Designing a Nanobody Against the TfoX N-terminal Domain

The most distinctive feature of this site is a phenylalanine held out on a glycine-rich loop, a greasy aromatic ring amid residues with little side chain of their own. It belongs to the TfoX N-terminal domain-containing protein, a bacterial protein, and the binder is a nanobody of 117 residues. No binding was measured: every structure and every effect described here was computed by a predictive model.

Target sequence: MTSDERYAELVKAYLIQPGVSQEGRGFGASSLRVGGRIFAMLSSSGQFVVKLPGRRVKELIASGDGDRFDPRGGRPLKEWLALRDSSSQDWDALTREALEFVRSNSS
Starting nanobody sequence: QVQLQESGGGLVEAGGSLRLSCLGSGLPSIFSQVGWFRQAPGKEREFVASIFWISGSTNYADSVKGRFTISRDNAKNTVYLQMSSLKPEDTAVYYCAGRSYSGGDVWGQGTQVTVSS

A model of the two together, with the target as the first chain:
Amino acid sequence: MTSDERYAELVKAYLIQPGVSQEGRGFGASSLRVGGRIFAMLSSSGQFVVKLPGRRVKELIASGDGDRFDPRGGRPLKEWLALRDSSSQDWDALTREALEFVRSNSS
Amino acid sequence: QVQLQESGGGLVEAGGSLRLSCLGSGLPSIFSQVGWFRQAPGKEREFVASIFWISGSTNYADSVKGRFTISRDNAKNTVYLQMSSLKPEDTAVYYCAGRSYSGGDVWGQGTQVTVSS
């Protein structure tokens, strides 16, 4: 199963969740959003990217599952994990964590 | 490979209507969104409208809002552009494009729309 196919299955599962959308302007990126804020996406290189608490990102880096997301090769983002292709982490579980994290930060 | 095929172009008088179709073929489409672009002679290709395949959310260029409607038929693997209140300025080659979740694009060959005054 390709990254596009895996991510498409997540999109199907999460768009039925309250407040979850793919809203964007023009012919833009296909990020999953809750309350207008992105919690998951597929990068242009096919990497799975999720927004998680900084401590959780550090844990996943330490276990060899990912790196901080760095879309321009400059300053990596502290609350964004880019999952390695070799990782055995469950994409659905990570997406659920990300949804809960972003949803709980809406104030 | 995945291919897109436009149809429905033609000659129409100003104020008239046309419906363009974009049919996907090949492997089942995993496009995140499908859109329409247009290019008039001597001008750059410009965005017209798009629709997210799963959610159905739509976007429109300001120049076509209220006149054009994009829609999809999942059973037929087809995206439509209903064009109404057409103006000579809408004359262009209209292209269908599909964007995958990882950002790769597939383009159709284009269909001519000509609006006479």

Residues are numbered sequentially along each chain. The phenylalanine is the target's Phe27. In the starting design, the binder's Gln33, Phe37, Phe47, Ser50, Ala97 and Arg99 all packed against it. To one side, the third binding loop (CDR3) placed Tyr101 and Ser102 near the target's Asp4, with Tyr101 also lying over Tyr7, Ala8, Val11, Ser30 and Leu42. To the other, CDR2 set Phe52 on Gln22 and Ile54 on Val11, Lys12 and Leu15.

The first variant, I30R/R99Y, paired a CDR1 substitution with one in CDR3. The change seemed to hurt, and the predicted loss was large. Ile30 had packed on the target's Asp4, while Arg99 had packed on Phe27 and hydrogen-bonded to its backbone. With both replaced, the model no longer settled on a binding position. Tyrosine lacks arginine's length and charge, which may have mattered at position 99, but the pair cannot be separated. The starting design remained the working design.

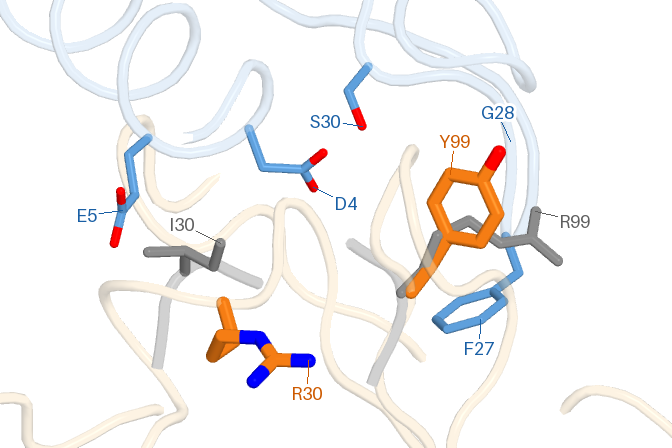
Close-up of I30R/R99Y laid onto the earlier pose, with the old side chains gray, the new ones orange and target residues including Asp4, Phe27 and Gly28 blue. In every panel, a dashed line is a polar contact in that particular model; the text goes by what most predictions agree on, which may be fewer bonds.

The next variant was F52W/S102A. Introducing it was predicted to lower binding to the target, by a plain margin. Phe52, in CDR2, had packed on the target's Gln22; Ser102, in CDR3, had bonded to Asp4 through both its backbone and its side chain. Alanine has no hydroxyl, so the side-chain bond could not form, a likely part of the loss. The model gave no dependable placement for either new residue, and neither was kept.

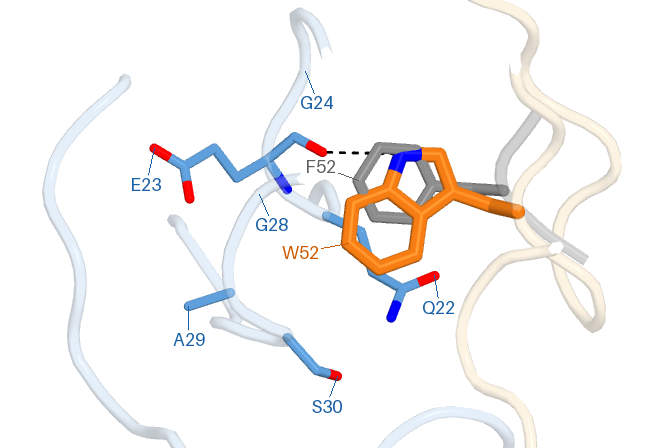
Close-up of F52W, with target residues including Gln22, Glu23 and Ser30.

A97E/Y101F altered two CDR3 residues. Relative to the working design, it weakened the predicted association with the target severely. Ala97 had sat against the target's Phe27, and Tyr101 had covered its broad patch while its backbone bonded to Asp4. The variant had no reliable predicted pose. Glutamate's charge is probably a poor match for the Phe27 ring, though the loss of the tyrosine hydroxyl may also have counted. Both substitutions were dropped.

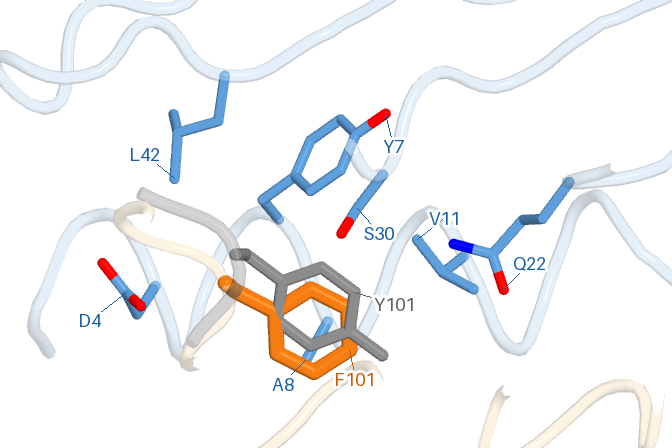
Close-up of Y101F laid onto the earlier pose, with target residues including Asp4, Tyr7, Val11 and Leu42.

S32A/D105E combined a CDR1 substitution with one in CDR3. The change seemed to help, a plain predicted gain. Yet Ser32 had hydrogen-bonded to the target's Ser30, and Ala32 only grazed it. Residue 105 stayed at the fringe of Phe27, and the bonds from Ser50 to the Gly26 backbone and from Arg99 to the Phe27 backbone disappeared. The contacts do not explain the improvement. Both substitutions were carried forward.

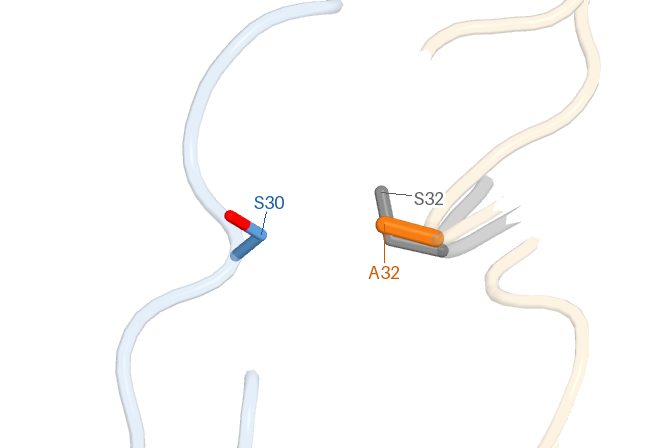
Close-up of S32A, with the target's Ser30.

A97N/G98F changed neighboring CDR3 residues. Introducing the pair was predicted to lower binding to the target greatly. Ala97 had packed on the target's Phe27, with Gly98 just within reach of the same ring. No trustworthy arrangement came out of the model. Both replacements are larger, and asparagine is also polar, so crowding around Phe27 is a reasonable inference. The working design stood.

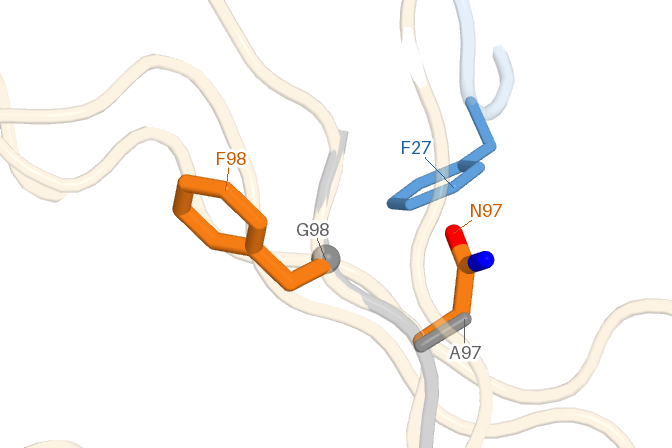
Close-up of A97N/G98F laid onto the earlier pose, with the target's Phe27.

F52R/S100W came next. Relative to the working design, it did not noticeably alter the predicted association with the target. Phe52 had packed on the target's Gln22 and Glu23; Arg52 kept Gln22 and hydrogen-bonded to the backbones of Gln22 and Ala29. In CDR3, Ser100 had hydrogen-bonded to Asp4, whereas Trp100 merely packed on it. Gains at one position may have offset losses at the other. Neither substitution was adopted.

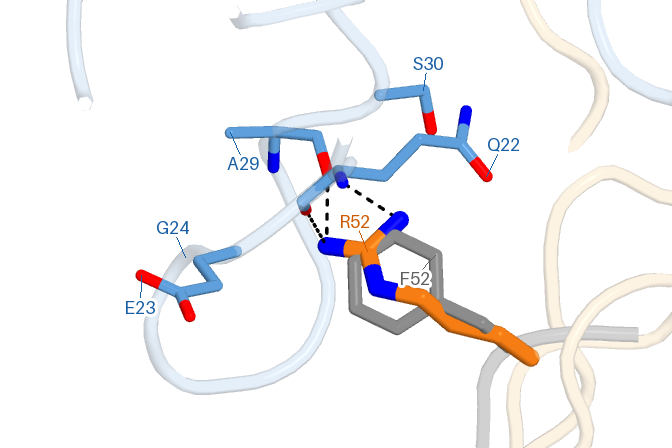
Close-up of F52R, with target residues including Gln22, Glu23 and Ala29.

L27F/Y101R joined a CDR1 substitution to one in CDR3. The change seemed to hurt, with a large predicted drop. Leu27 had made only marginal contact with the target's Glu5, but Tyr101 had covered Tyr7, Ala8, Val11, Ser30 and Leu42. The prediction lost any clear binding mode. A charged arginine is likely to suit the nonpolar members of that patch poorly. Leu27 and Tyr101 were retained.

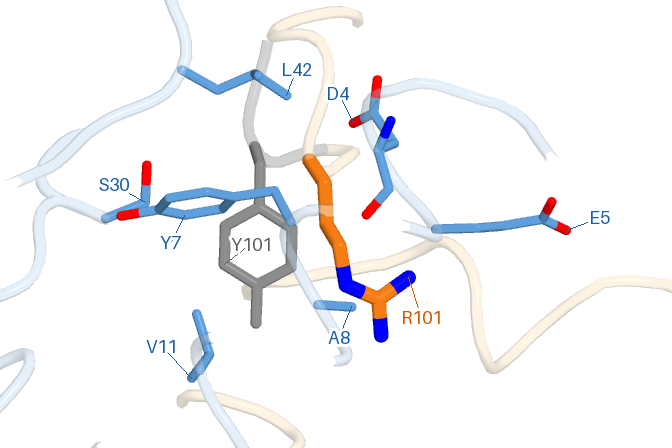
Close-up of Y101R laid onto the earlier pose, with target residues including Asp4, Ala8, Val11 and Leu42.

V34A/F52N/E105N made three substitutions. Introducing them was predicted to lower binding to the target, plainly but not drastically. Asn52 gained a hydrogen bond to the target's Gln22 but gave up Phe52's packing on Gln22 and Glu23. Positions 34 and 105 stayed at the edge of Phe27 throughout, and Ser100 lost its bond to Asp4. The smaller side chain at 52 may have covered too little surface. None of the three was kept.

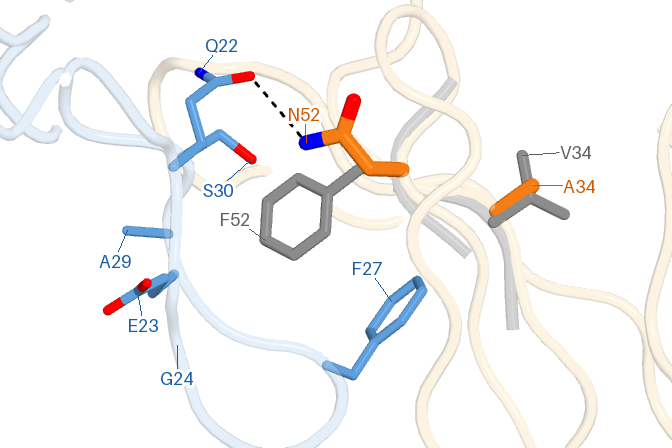
Close-up of V34A/F52N, with target residues including Gln22, Glu23 and Phe27.

I30Y/F52R/S55G altered CDR1 once and CDR2 twice. Relative to the working design, it strengthened the predicted association with the target by a plain margin. Ile30 had grazed the target's Asp4 and Glu5; Tyr30 packed firmly on Glu5. Arg52 packed on Gln22 and hydrogen-bonded to Ser30, while Gly55 barely reached Leu15. Elsewhere, Ser50 and Arg99 regained their bonds to the backbones of Gly26 and Phe27, and Ile54's backbone bonded to Gln22. The added contacts fit the gain, but it cannot be divided among the three. All were carried forward.

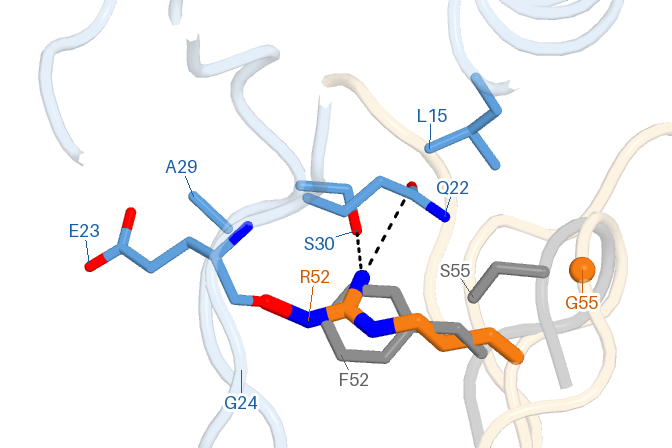
Close-up of F52R/S55G, with target residues including Leu15, Gln22 and Ser30.

P28L/I54Y paired a CDR1 substitution with one in CDR2. The change seemed to help, and the predicted gain was large. Position 28 had no lasting contact with the target before or after. Ile54 had packed on the target's Ala8, Val11 and Lys12; Tyr54 gave up Ala8 but kept the other two and the backbone bond to Gln22. Gln33 gained a bond to the Gly26 backbone and Arg99 spread onto Gly28 and Ala29, while Phe47 left Gly26 and Phe27 and Ser50 lost its bond to Gly26. The larger, aromatic side chain probably suits Val11 and Lys12, though P28L was not tested apart. Both substitutions joined the working design.

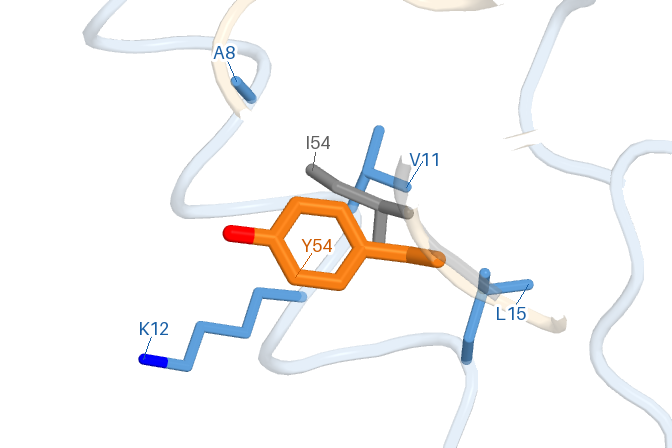
Close-up of I54Y, with the target's Ala8, Val11, Lys12 and Leu15.

R52L/R99A/Y101M replaced three contact residues. Introducing them was predicted to lower binding to the target sharply. Arg52 had packed on the target's Gln22 and bonded to Ser30, Arg99 had gripped the loop from Phe27 to Ala29, and Tyr101 had covered Tyr7, Ala8, Val11 and Leu42. The model could no longer place the binder with confidence. Leucine and alanine carry neither arginine's charge nor its hydrogen-bonding groups, a plausible cause, but the three effects are inseparable. All were discarded.

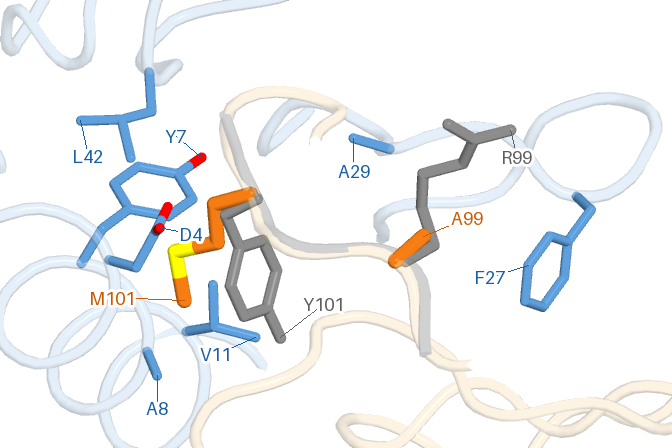
Close-up of R99A/Y101M laid onto the earlier pose, with target residues including Tyr7, Val11, Phe27 and Leu42.

Y30S/V34A/Y54I was tried next. Relative to the working design, it weakened the predicted association with the target severely. Ser30 lost the packing on the target's Glu5 and only skimmed Asp4. Ile54 recovered Ala8 while keeping Val11, Lys12 and the backbone bond to Gln22. Gln33, itself unchanged, lost its bonds to the Gly26 and Gly28 backbones, and Arg52 exchanged its Ser30 bond for one to the Ala29 backbone. The loss of two aromatic side chains may explain part of this. The working design was unchanged.

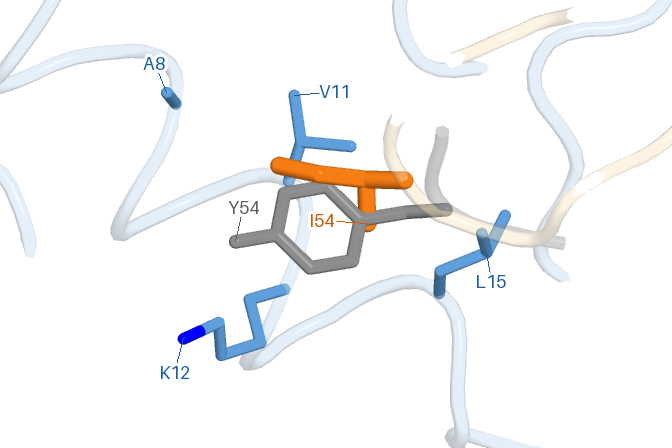
Close-up of Y54I, with the target's Ala8, Val11, Lys12 and Leu15.

G35S/Y54K changed one residue in CDR1 and one in CDR2. The change seemed to hurt, again with a large predicted loss. Gly35 had lain at the margin of the target's Phe27, and Tyr54 had packed on Val11 and Lys12. The predicted complex lost its definition. Lysine lacks tyrosine's aromatic ring, which may be what this patch misses, although G35S could have contributed. Neither was kept.

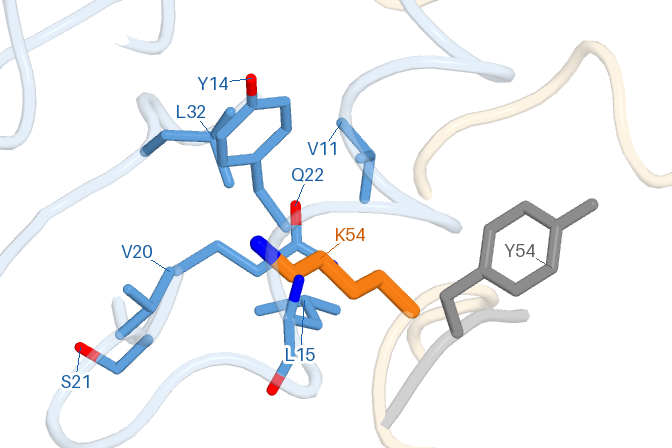
Close-up of Y54K laid onto the earlier pose, with target residues including Val11, Leu15 and Gln22.

Q33Y/S57K followed. Introducing the pair was predicted to lower binding to the target greatly. Gln33, in CDR1, had packed on the target's Phe27 and hydrogen-bonded to the backbones of Gly26 and Gly28; Tyr33 merely brushed Ala29. Position 57 had no lasting contact either way. New contacts from Tyr30 to Ala8, Ser100 to Asp4 and Tyr101 to Ser30 did not compensate, and bonds from Arg52 to Ser30 and Tyr54 to Gln22 were lost. The likeliest cause is the missing glutamine bonds. Gln33 and Ser57 stayed.

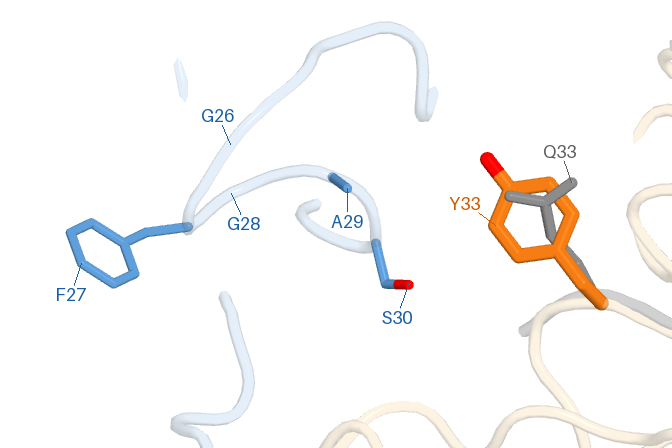
Close-up of Q33Y, with target residues including Gly26, Phe27 and Gly28.

Y30I/R52F/Y54I put the starting residues back at three positions. Relative to the working design, it weakened the predicted association with the target by a large margin. Ile30 had no steady contact, Phe52 packed on the target's Gln22 and Glu23 without the Ser30 bond, and Ile54 regained Ala8. Gln33 lost its bond to Gly26, and Arg99 lost its bond to Phe27 and its packing on Ala29. The three replacements offer less polar reach, a possible reason. The working design kept its tyrosines and arginine.

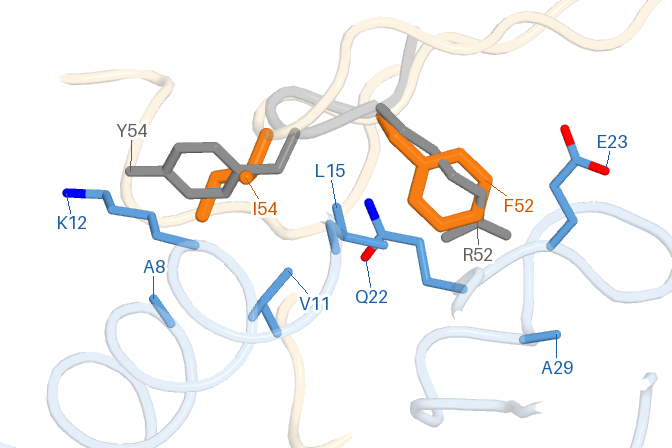
Close-up of R52F/Y54I, with target residues including Val11, Lys12, Gln22 and Glu23.

Y30S/R52N/Y101F trimmed one residue in each binding loop. The change seemed to hurt badly, by the model's reckoning. It put at risk Tyr30's packing on the target's Glu5, Arg52's contacts with Gln22 and Ser30, and Tyr101's cover over Tyr7, Ala8, Val11 and Leu42. No definite pose emerged. All three new side chains are smaller, and lost coverage is a fair inference, but the blame cannot be apportioned. None was adopted.

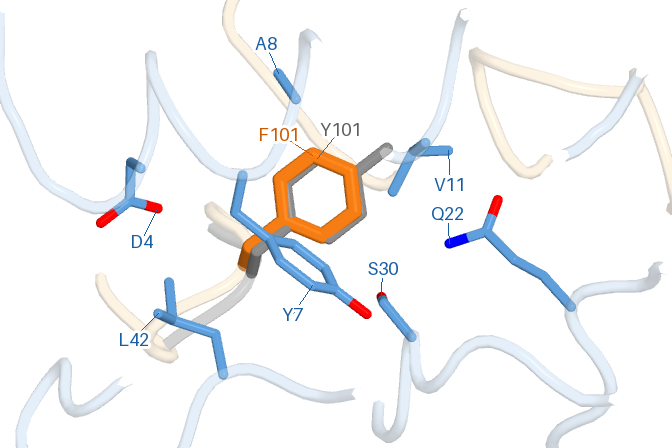
Close-up of Y101F, with target residues including Asp4, Tyr7, Val11 and Leu42.

Y54D/S102D/G103L touched CDR2 once and CDR3 twice. Introducing these substitutions was predicted to lower binding to the target drastically. Tyr54 had packed on the target's Val11 and Lys12, Ser102 had bonded to Asp4 and packed on Leu42, and Gly103 had skirted Ala29. The model offered no convincing placement. An aspartate at 102 would probably be repelled by the target's like-charged Asp4. The working design was left alone.

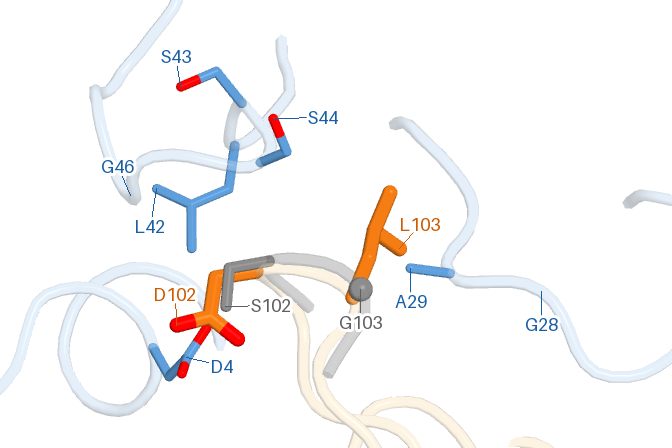
Close-up of S102D/G103L laid onto the earlier pose, with target residues including Asp4, Ala29 and Leu42.

S29R/S100E placed opposite charges in CDR1 and CDR3. Relative to the working design, it weakened the predicted association with the target severely. Ser29 had hovered near the target's Ala8, and Ser100 near Asp4 and Ala29. Here too the predicted position was unreliable. Glutamate beside Asp4 brings two negative charges together, a likely problem, though S29R was not tested separately. Both serines were retained.

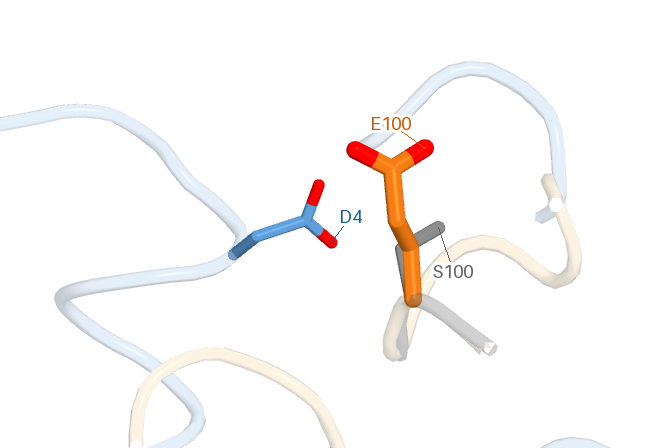
Close-up of S100E laid onto the earlier pose, with the target's Asp4.

A32N/R52F/Y54I altered CDR1 once and CDR2 twice. The change seemed to hurt, and the predicted loss was large. Asn32 packed on the target's Ser30 and Phe52 on Gln22 and Glu23, while Ile54 touched Ala8, Val11 and Lys12 but lost its backbone bond to Gln22. Arg99 withdrew from Gly28 and Ala29, and Ser102 lost its backbone bond to Asp4. These losses fit the outcome, whichever substitution caused them. None was kept.

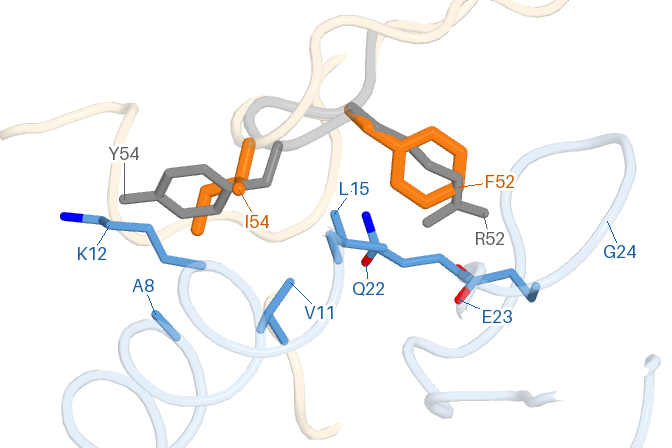
Close-up of R52F/Y54I, with target residues including Val11, Lys12, Gln22 and Glu23.

The best design overall was therefore the one carrying I30Y, S32A, F52R, S55G, D105E, P28L and I54Y, with a large predicted improvement over the start.

Final nanobody sequence: QVQLQESGGGLVEAGGSLRLSCLGSGLLSYFAQVGWFRQAPGKEREFVASIRWYGGSTNYADSVKGRFTISRDNAKNTVYLQMSSLKPEDTAVYYCAGRSYSGGEVWGQGTQVTVSS

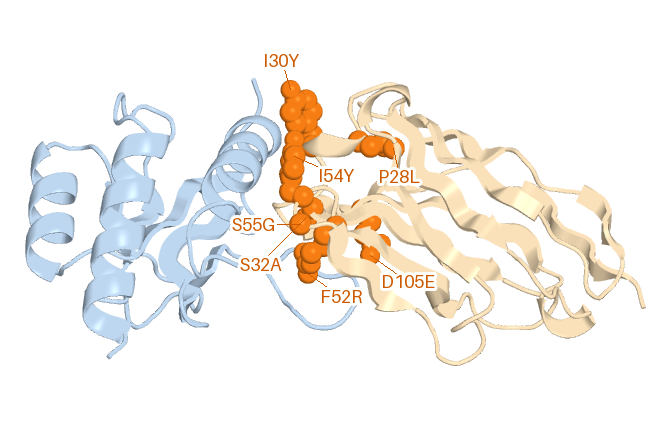
The whole final complex, with the target pale blue, the binder pale orange and the side chains that differ from the start shown as orange spheres.

What does this target want from a binder? The predictions favor a snug, mostly uncharged surround for the target's Phe27: small Ala97, Gln33 for its bonds to the Gly26 and Gly28 backbones, and the long, polar Arg99 alongside. Glutamate or asparagine at 97, tyrosine at 33, and tyrosine or alanine at 99 all appeared in variants with large predicted losses.

Beside that loop, they favor tyrosine at 101 over the patch from Tyr7 to Leu42; phenylalanine, arginine and methionine there all accompanied large losses. They also favor tyrosine at 54 against Val11 and Lys12, where isoleucine, lysine and aspartate fared badly, and tyrosine at 30 near Glu5. Arginine at 52 seems useful for Gln22 and Ser30, although its first trial brought no net change. Near Asp4, small, uncharged Ser102 is favored, and added negative charge is best avoided.

Most of these substitutions were tested in company, so the lessons for single positions remain provisional, and the benefit of S32A/D105E is still unexplained.